The target is a beta-lactamase-inhibitor-like, PepSY-like protein from Bacteroidota, and the sequence used here may be a single domain of it. The binding site consists mostly of beta strands, together with nearby loops.

Target sequence: MKKIFLGLLAATVLWSCNFLNKGYQDSESFKELKEELIKKFGKDAYYTSFTIANDKNATIVSVTETDNPSSLKMAEWMKLNGVWKQNADVTLEVSEGSKAEDFMFQLDKTMNMELLGKLVDEAKQKVISEKNIKEVNVKMVSFSAPDDGDFSHAQYYIIIEPKQGGTDFKFSYNLDGTLAKFDY

Starting sequence of the 64-residue minibinder: MLKRTYKDKNGEIPISPIPQPGETQEQKLIREARFAKLTVDLIVNYDIDEDEALELAFEIRAKI

A model of the two together, with the target as the first chain:
Amino acid sequence: MKKIFLGLLAATVLWSCNFLNKGYQDSESFKELKEELIKKFGKDAYYTSFTIANDKNATIVSVTETDNPSSLKMAEWMKLNGVWKQNADVTLEVSEGSKAEDFMFQLDKTMNMELLGKLVDEAKQKVISEKNIKEVNVKMVSFSAPDDGDFSHAQYYIIIEPKQGGTDFKFSYNLDGTLAKFDY
Amino acid sequence: MLKRTYKDKNGEIPISPIPQPGETQEQKLIREARFAKLTVDLIVNYDIDEDEALELAFEIRAKI
């Protein structure tokens, strides 16, 4: 009786720890965010923007998405304090003769969420090791569809900030995960 | 080329680096996230460095 009861308490604690994963500071949290986006918007949803922004005590995940690119209508959604809200209706205009979906991305086709999580881990480690900084935060992560629809030059953007203050460290990665630019 | 026009559902939240009178913490975070997004869009679409993009984003929106 007592051993079974203790096992149930341990399982409950593990579930509570999973809900404390805020700020998207490691690759595991990006795997969870991918599943959340798929659950909320569908595996075939189209996006023009994905952004994570961290500000001391708050994290926003912002996306602009549609299920029907040809409708020329999208929605801007933001997750704040664990709650998704639609902030805006979005109306599209595309060049004559163009298909709207050509200016959009899908998860795990063009924008690889799990790779992005690994790049976040790599960017943090590069700052820690090369700049001798003990603790860092992910300040921002972003991926935007190019306005011209040419995804060959699309990049993952990651900003890492020292917890103790100082300059931000800015990373651009190519779609294949190679480092394109490192500025500070 | 794709152009996007936003219509906010719960009052206008500007794309601006400037704190707005009476803004809530939620409104502040949305405004800051939108300004950051503008900066990234400028980098992607104009192939400029981040410092140039921040300066341009500020010039476009700080005058509003």

All structures and effects on binding described here are computed predictions, not measurements.

The binder's opening strand pairs with the target from Asp89 to Ser95. Its first helix lies across the sheet, meeting target Ala58, Met78 and Leu80, with acidic Asp55 and Glu76 close by. Its second helix reaches target Lys170. Each trial makes substitutions in the binder and is compared with the parent sequence, meaning the best design so far.

What happens with p.Met1Gly? The binder's first residue hydrogen-bonds through its backbone to target Ser95 and rests against Asp147. The variant scores below the parent sequence and is dropped. It has no reliable pose from which to read contacts. Glycine can still make backbone hydrogen bonds, so lost side-chain packing or added flexibility may be responsible.

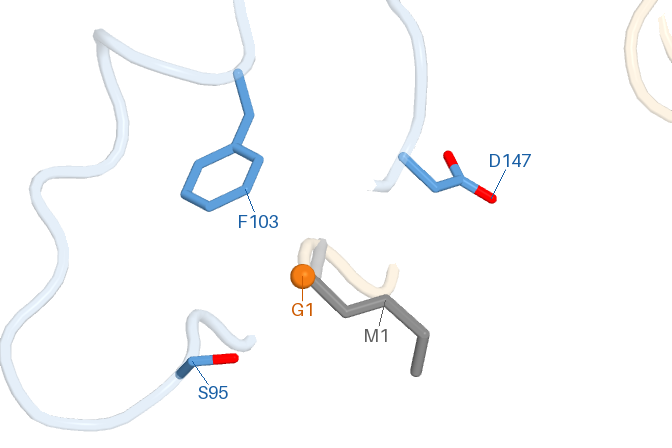
The p.Met1Gly substitution near target Ser95, Phe103 and Asp147, with the old side chain in gray, the new one in orange and target residues in blue. These views use one predicted model apiece and draw its polar contacts as dashes; the description keeps to bonds found in a majority of the models.

How does p.Leu29Phe fare? Binder Leu29, in the first helix, lies against target Asp55, Ala58 and Leu80. The modelled interaction is about as strong as before, and the parent sequence stays. The ring keeps those neighbours and adds target Ile60. Elsewhere the binder gains polar links to target Ser49 and Lys181, while its Val40 leaves Ser142. The larger hydrophobic group seems to fit here without a net benefit.

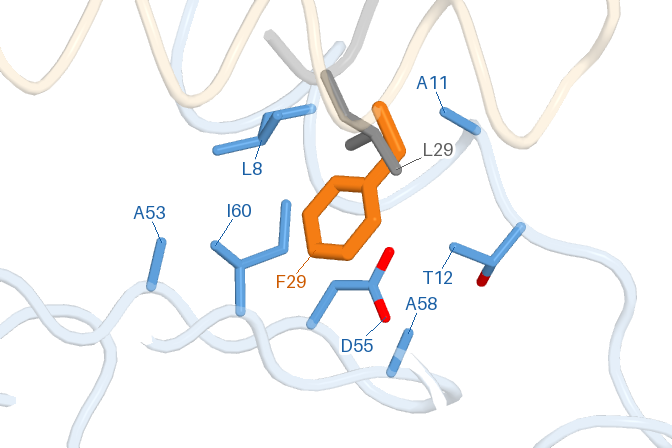
The p.Leu29Phe substitution with target residues including Asp55, Ala58 and Ile60.

What do p.Met1Leu and p.Thr5Gln do together? Binder Met1 contacts target Ser95 and Asp147, and binder Thr5 pairs through its backbone with target Thr91. The pair is predicted to diminish binding and is discarded. The binder's placement becomes uncertain. Threonine's branched side chain favors a strand more than glutamine does, which could matter, but the two effects cannot be separated.

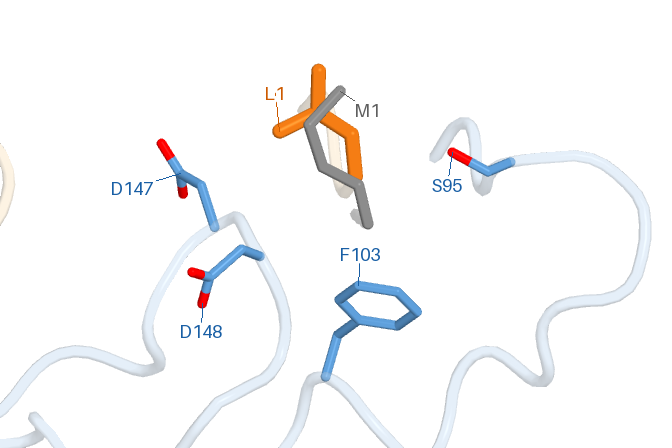
The p.Met1Leu substitution beside target Ser95, Phe103, Asp147 and Asp148.

What follows from the charge reversal p.Lys7Asp? Binder Lys7 shares a backbone hydrogen bond with target Asp89. The modelled interface is essentially unchanged, so lysine stays. Aspartate preserves the bond, although it brings a negative charge near Asp89. This position probably contributes mainly through its backbone.

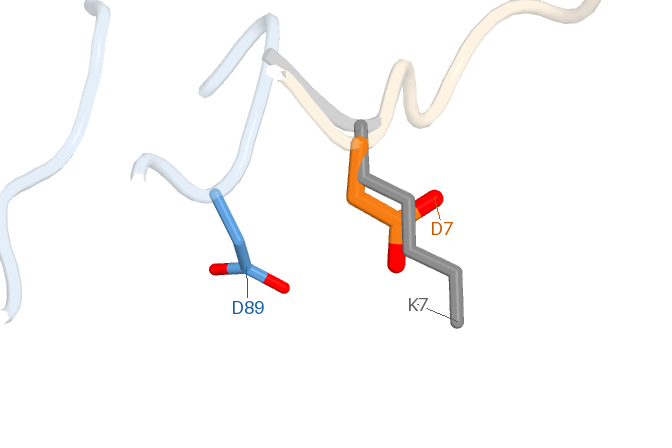
The p.Lys7Asp substitution next to target Asp89.

What is the effect of p.Arg34Phe with p.Asn45Gln? In the first helix, binder Arg34 forms a salt bridge with target Glu76, while binder Asn45 touches target Asp147 and hydrogen-bonds to it, including to its backbone. The modelled interaction gets weaker, and neither substitution is kept. No dependable pose emerges. Phenylalanine cannot form the salt bridge, and glutamine may be too long for asparagine's hydrogen bonds, so either could explain the decline.

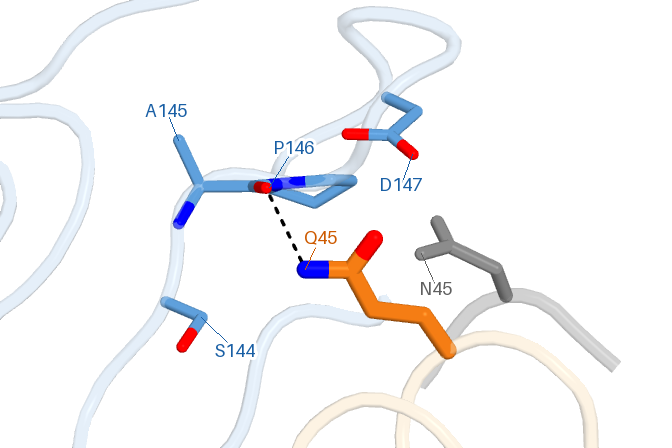
The p.Asn45Gln substitution beside target Ser144, Ala145, Pro146 and Asp147.

How does the binder respond to p.Glu32Arg and p.Lys37His? Its Glu32 sits near the like charge of target Asp55, and its Lys37 leans on target Ser49. This combination scores below the parent sequence and is set aside. Its pose is too uncertain to interpret. Arginine would seem a natural partner for Asp55, but any benefit may be masked by putting a shorter, mostly neutral histidine at position 37.

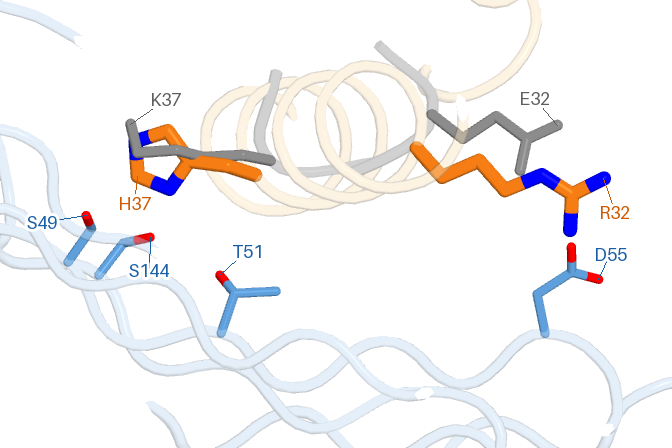
The p.Lys37His and p.Glu32Arg substitutions with target Ser49, Thr51, Asp55 and Ser144.

Does p.Lys9His make a difference? Binder Lys9, in the loop after the strand, lies along target Gln86, Asn87 and Ala88, with a backbone bond to Asn87 and a salt bridge to Asp89. Predicted binding holds about level, and the parent sequence is retained. Histidine keeps the packing and backbone bond, and hydrogen-bonds to Asp89 and the backbone of Gln86. These bonds plausibly make up for the salt bridge.

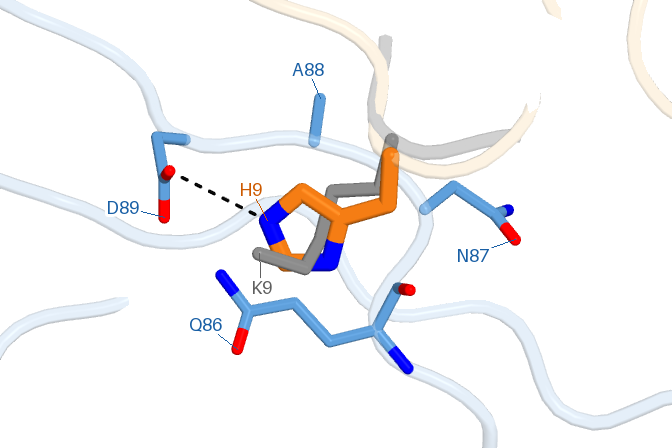
The p.Lys9His substitution alongside target Gln86, Asn87, Ala88 and Asp89.

What comes of p.Lys28Arg? Binder Lys28, early in the first helix, forms a salt bridge with target Asp55. The modelled interface improves, and this variant becomes the parent sequence. Arginine keeps the bridge, and its flat guanidinium group may engage the carboxylate more favorably. There are also distant shifts: binder Arg4 meets target Thr48, and binder Tyr6 touches and hydrogen-bonds to target Thr64, while binder Lys9 leaves Gln86 and Asn87. The gain may therefore involve how the whole binder sits.

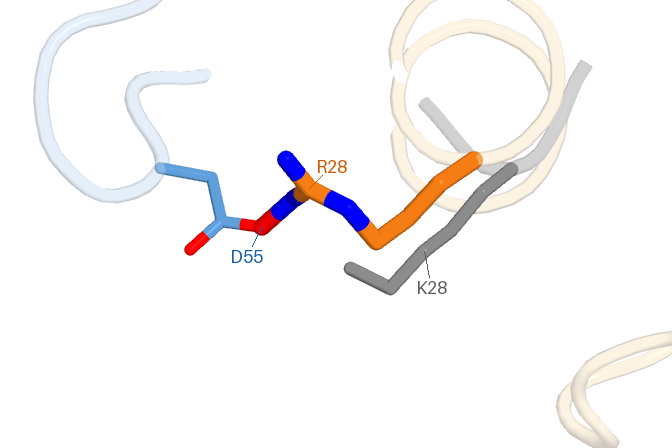
The p.Lys28Arg substitution beside target Asp55.

Where do p.Lys3Tyr and p.Asp51Gln lead? Binder Lys3 lies against target Glu93 and pairs with its backbone, and binder Asp51, in the second helix, forms a salt bridge with target Lys170. The modelled interface deteriorates, so both are rejected. The binder cannot be placed with confidence. Each substitution removes a charge that complements its target neighbour, a likely cost, though their shares are unknown.

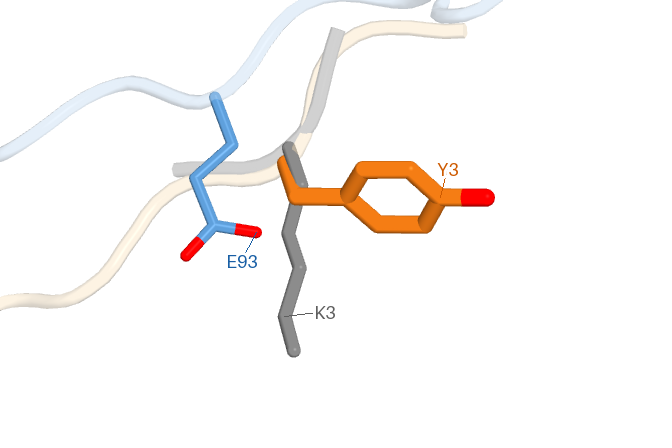
The p.Lys3Tyr substitution next to target Glu93.

How does p.Leu29Phe behave now that Arg28 is beside it? Binder Leu29 here contacts target Ala58, Ile60 and Leu80. The variant scores below the parent sequence, and leucine stays. Phenylalanine touches the same residues, and binder Lys9 returns to target Gln86 and Asn87. However, binder Leu2 loses target Val94, Arg4 loses Thr48, and Tyr6 loses its hydrogen bond to Thr64. Leucine already reaches Ile60 in this background, so the ring may offer only bulk that shifts the binder. A substitution that is neutral in one sequence need not be neutral in another.

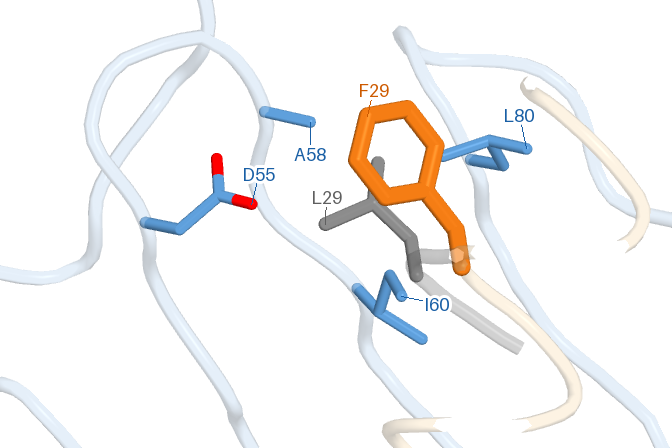
The p.Leu29Phe substitution among target Asp55, Ala58, Ile60 and Leu80.

What does p.Arg28Tyr bring? Binder Arg28 holds the salt bridge to target Asp55. This substitution is predicted to diminish binding and is not carried forward. Tyrosine rests against Asp55 without an ionic bond, and binder Tyr6 loses its packing with target Thr64 and Ala88. Since lysine and arginine both form the bridge, positive charge appears to be what suits position 28.

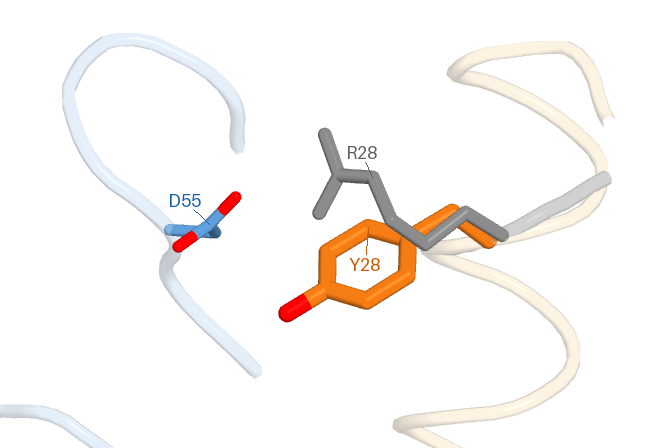
The p.Arg28Tyr substitution beside target Asp55.

What about p.Arg28Pro together with p.Leu29Met? Binder Arg28 pairs with target Asp55, and binder Leu29 covers target Ala58, Ile60 and Leu80. The modelled interaction gets much weaker, and the parent sequence stands. There is no trustworthy pose. Proline removes the charge and may distort the helix, making it a plausible cause, but methionine is not tested alone.

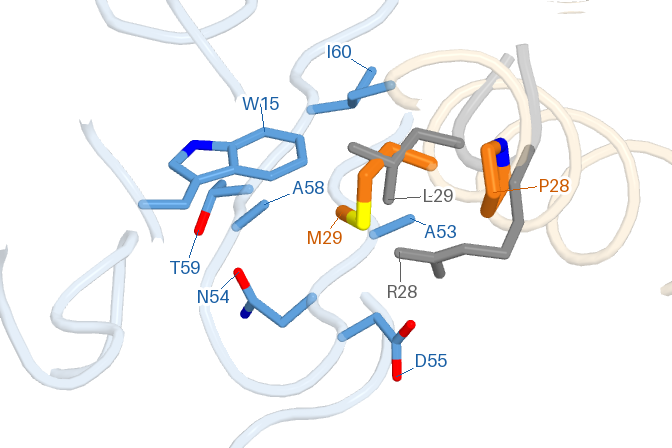
The p.Leu29Met and p.Arg28Pro substitutions with target residues including Asp55, Ala58 and Ile60.

What results from p.Glu12Gly and p.Lys37Arg? Binder Glu12 is a loop residue with no consistent target contact, while binder Lys37 touches target Ser49 and, in this parent sequence, forms a salt bridge with Glu76. Together they are predicted to boost binding greatly, and both enter the parent sequence. Gly12 likewise makes no lasting contact, Arg37 keeps both of lysine's partners, and binder Lys9 regains target Gln86 and Asn87. These contacts hardly explain so large a gain. Arginine may hold Glu76 better, or glycine may let the loop relax, but neither can be credited alone.

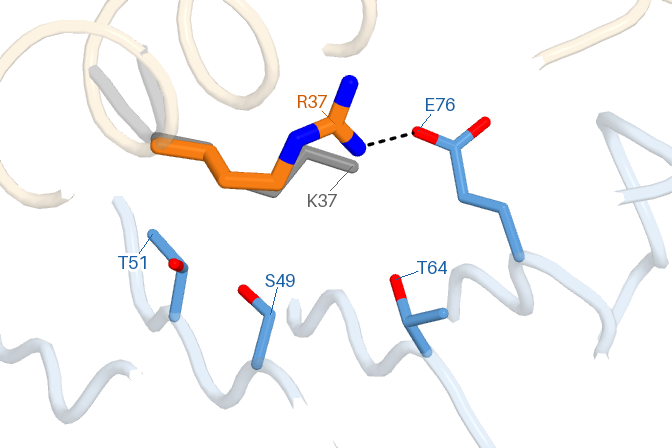
The p.Lys37Arg substitution with target Ser49, Thr51, Thr64 and Glu76.

How do p.Leu29Ile and p.Asp49Asn turn out? Binder Leu29 sits on target Ala58, Ile60 and Leu80, and binder Asp49, in the loop between the helices, forms a salt bridge with target Lys181. The variant scores far below the parent sequence and is abandoned. Isoleucine no longer reaches Leu80, and asparagine has no stable target partner. Binder Val40 picks up target Met140, but binder Tyr6, Arg34 and Arg37 lose contacts with Thr64, Asn87 and Ser49, respectively. Both the altered hydrophobic shape and the missing charge may contribute.

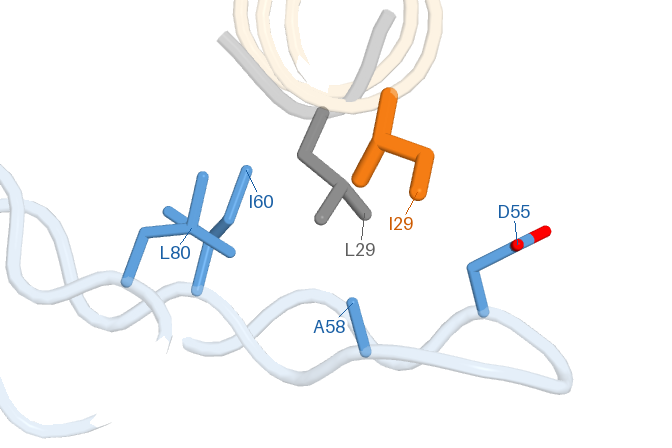
The p.Leu29Ile substitution among target Asp55, Ala58, Ile60 and Leu80.

What changes with p.Asp8Glu and p.Glu32Ser? Binder Asp8 only grazes target Asn87 and Ala88, and binder Glu32 rests against target Asp55 despite their like charges. The modelled interface deteriorates, and the pair is left out. Glu8 remains marginal, Ser32 makes no regular target contact, and binder Arg34 loses its hydrogen bond to the backbone of target Asn87. Glu32 may offer useful packing or helix stability, but it is never changed alone, so this is uncertain.

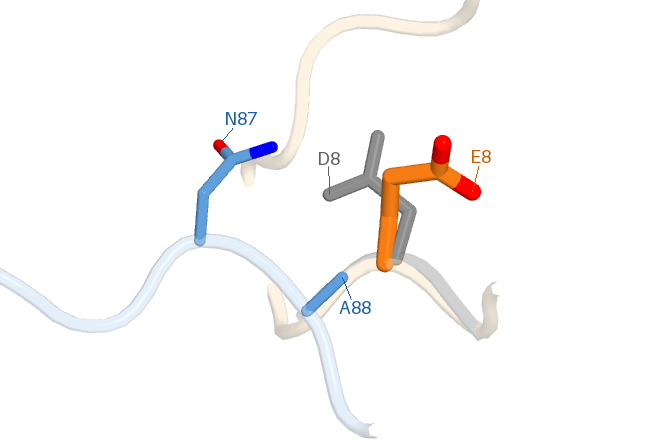
The p.Asp8Glu substitution near target Asn87 and Ala88.

And what does p.Leu29Ala do? Binder Leu29 spans target Ala58, Ile60 and Leu80. The modelled interaction becomes far weaker, so leucine remains. The variant has no well-defined pose. Alanine's methyl group is probably too small to cover this hydrophobic patch, and because it is the only substitution, the result points directly to position 29.

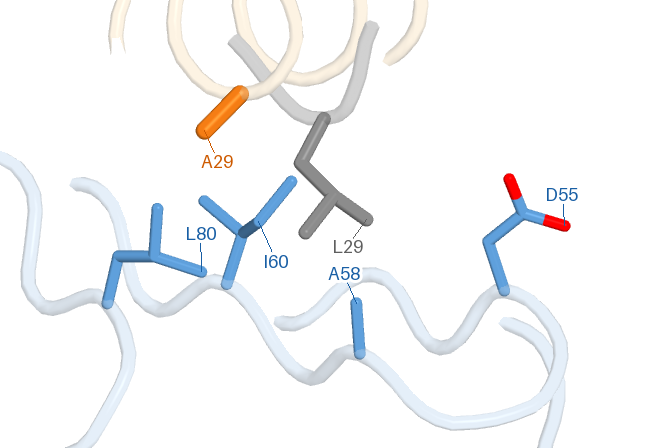
The p.Leu29Ala substitution with target Asp55, Ala58, Ile60 and Leu80.

The best design overall carries p.Glu12Gly, p.Lys28Arg and p.Lys37Arg. It scores far above the starting design, and its interface is predicted with confidence.

Final sequence: MLKRTYKDKNGGIPISPIPQPGETQEQRLIREARFARLTVDLIVNYDIDEDEALELAFEIRAKI

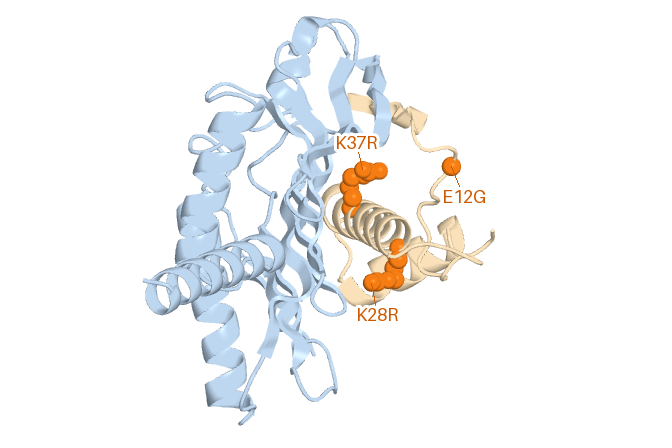
The whole final complex, with the target in pale blue, the binder in pale orange and the side chains that differ from the start as orange spheres.

For this target, the predictions favor a binder strand that pairs with target Asp89 to Ser95, with binder Leu2 against Leu92, Val94 and Phe103, and binder Tyr6 against Thr64 and Val90. Binder positions 7 and 9 tolerate the alternatives tried, while methionine is the safest choice at position 1.

On the first helix, they favor leucine at position 29 to cover target Ala58, Ile60 and Leu80, and a positive side chain, preferably arginine, at position 28 facing target Asp55. Binder Arg34 and Arg37 both meet target Glu76, with Arg37 supported only in combination with Gly12. Further along, binder Asn45 hydrogen-bonds to target Asp147, and binder Asp49 and Asp51 complement target Lys181 and Lys170, although the evidence for these positions comes from paired substitutions.

The predictions argue against glycine at position 1, an uncharged residue at position 28, and shrinking or enlarging Leu29. They also suggest caution about neutralizing salt bridges, or replacing Glu32 merely because it lies near a like charge.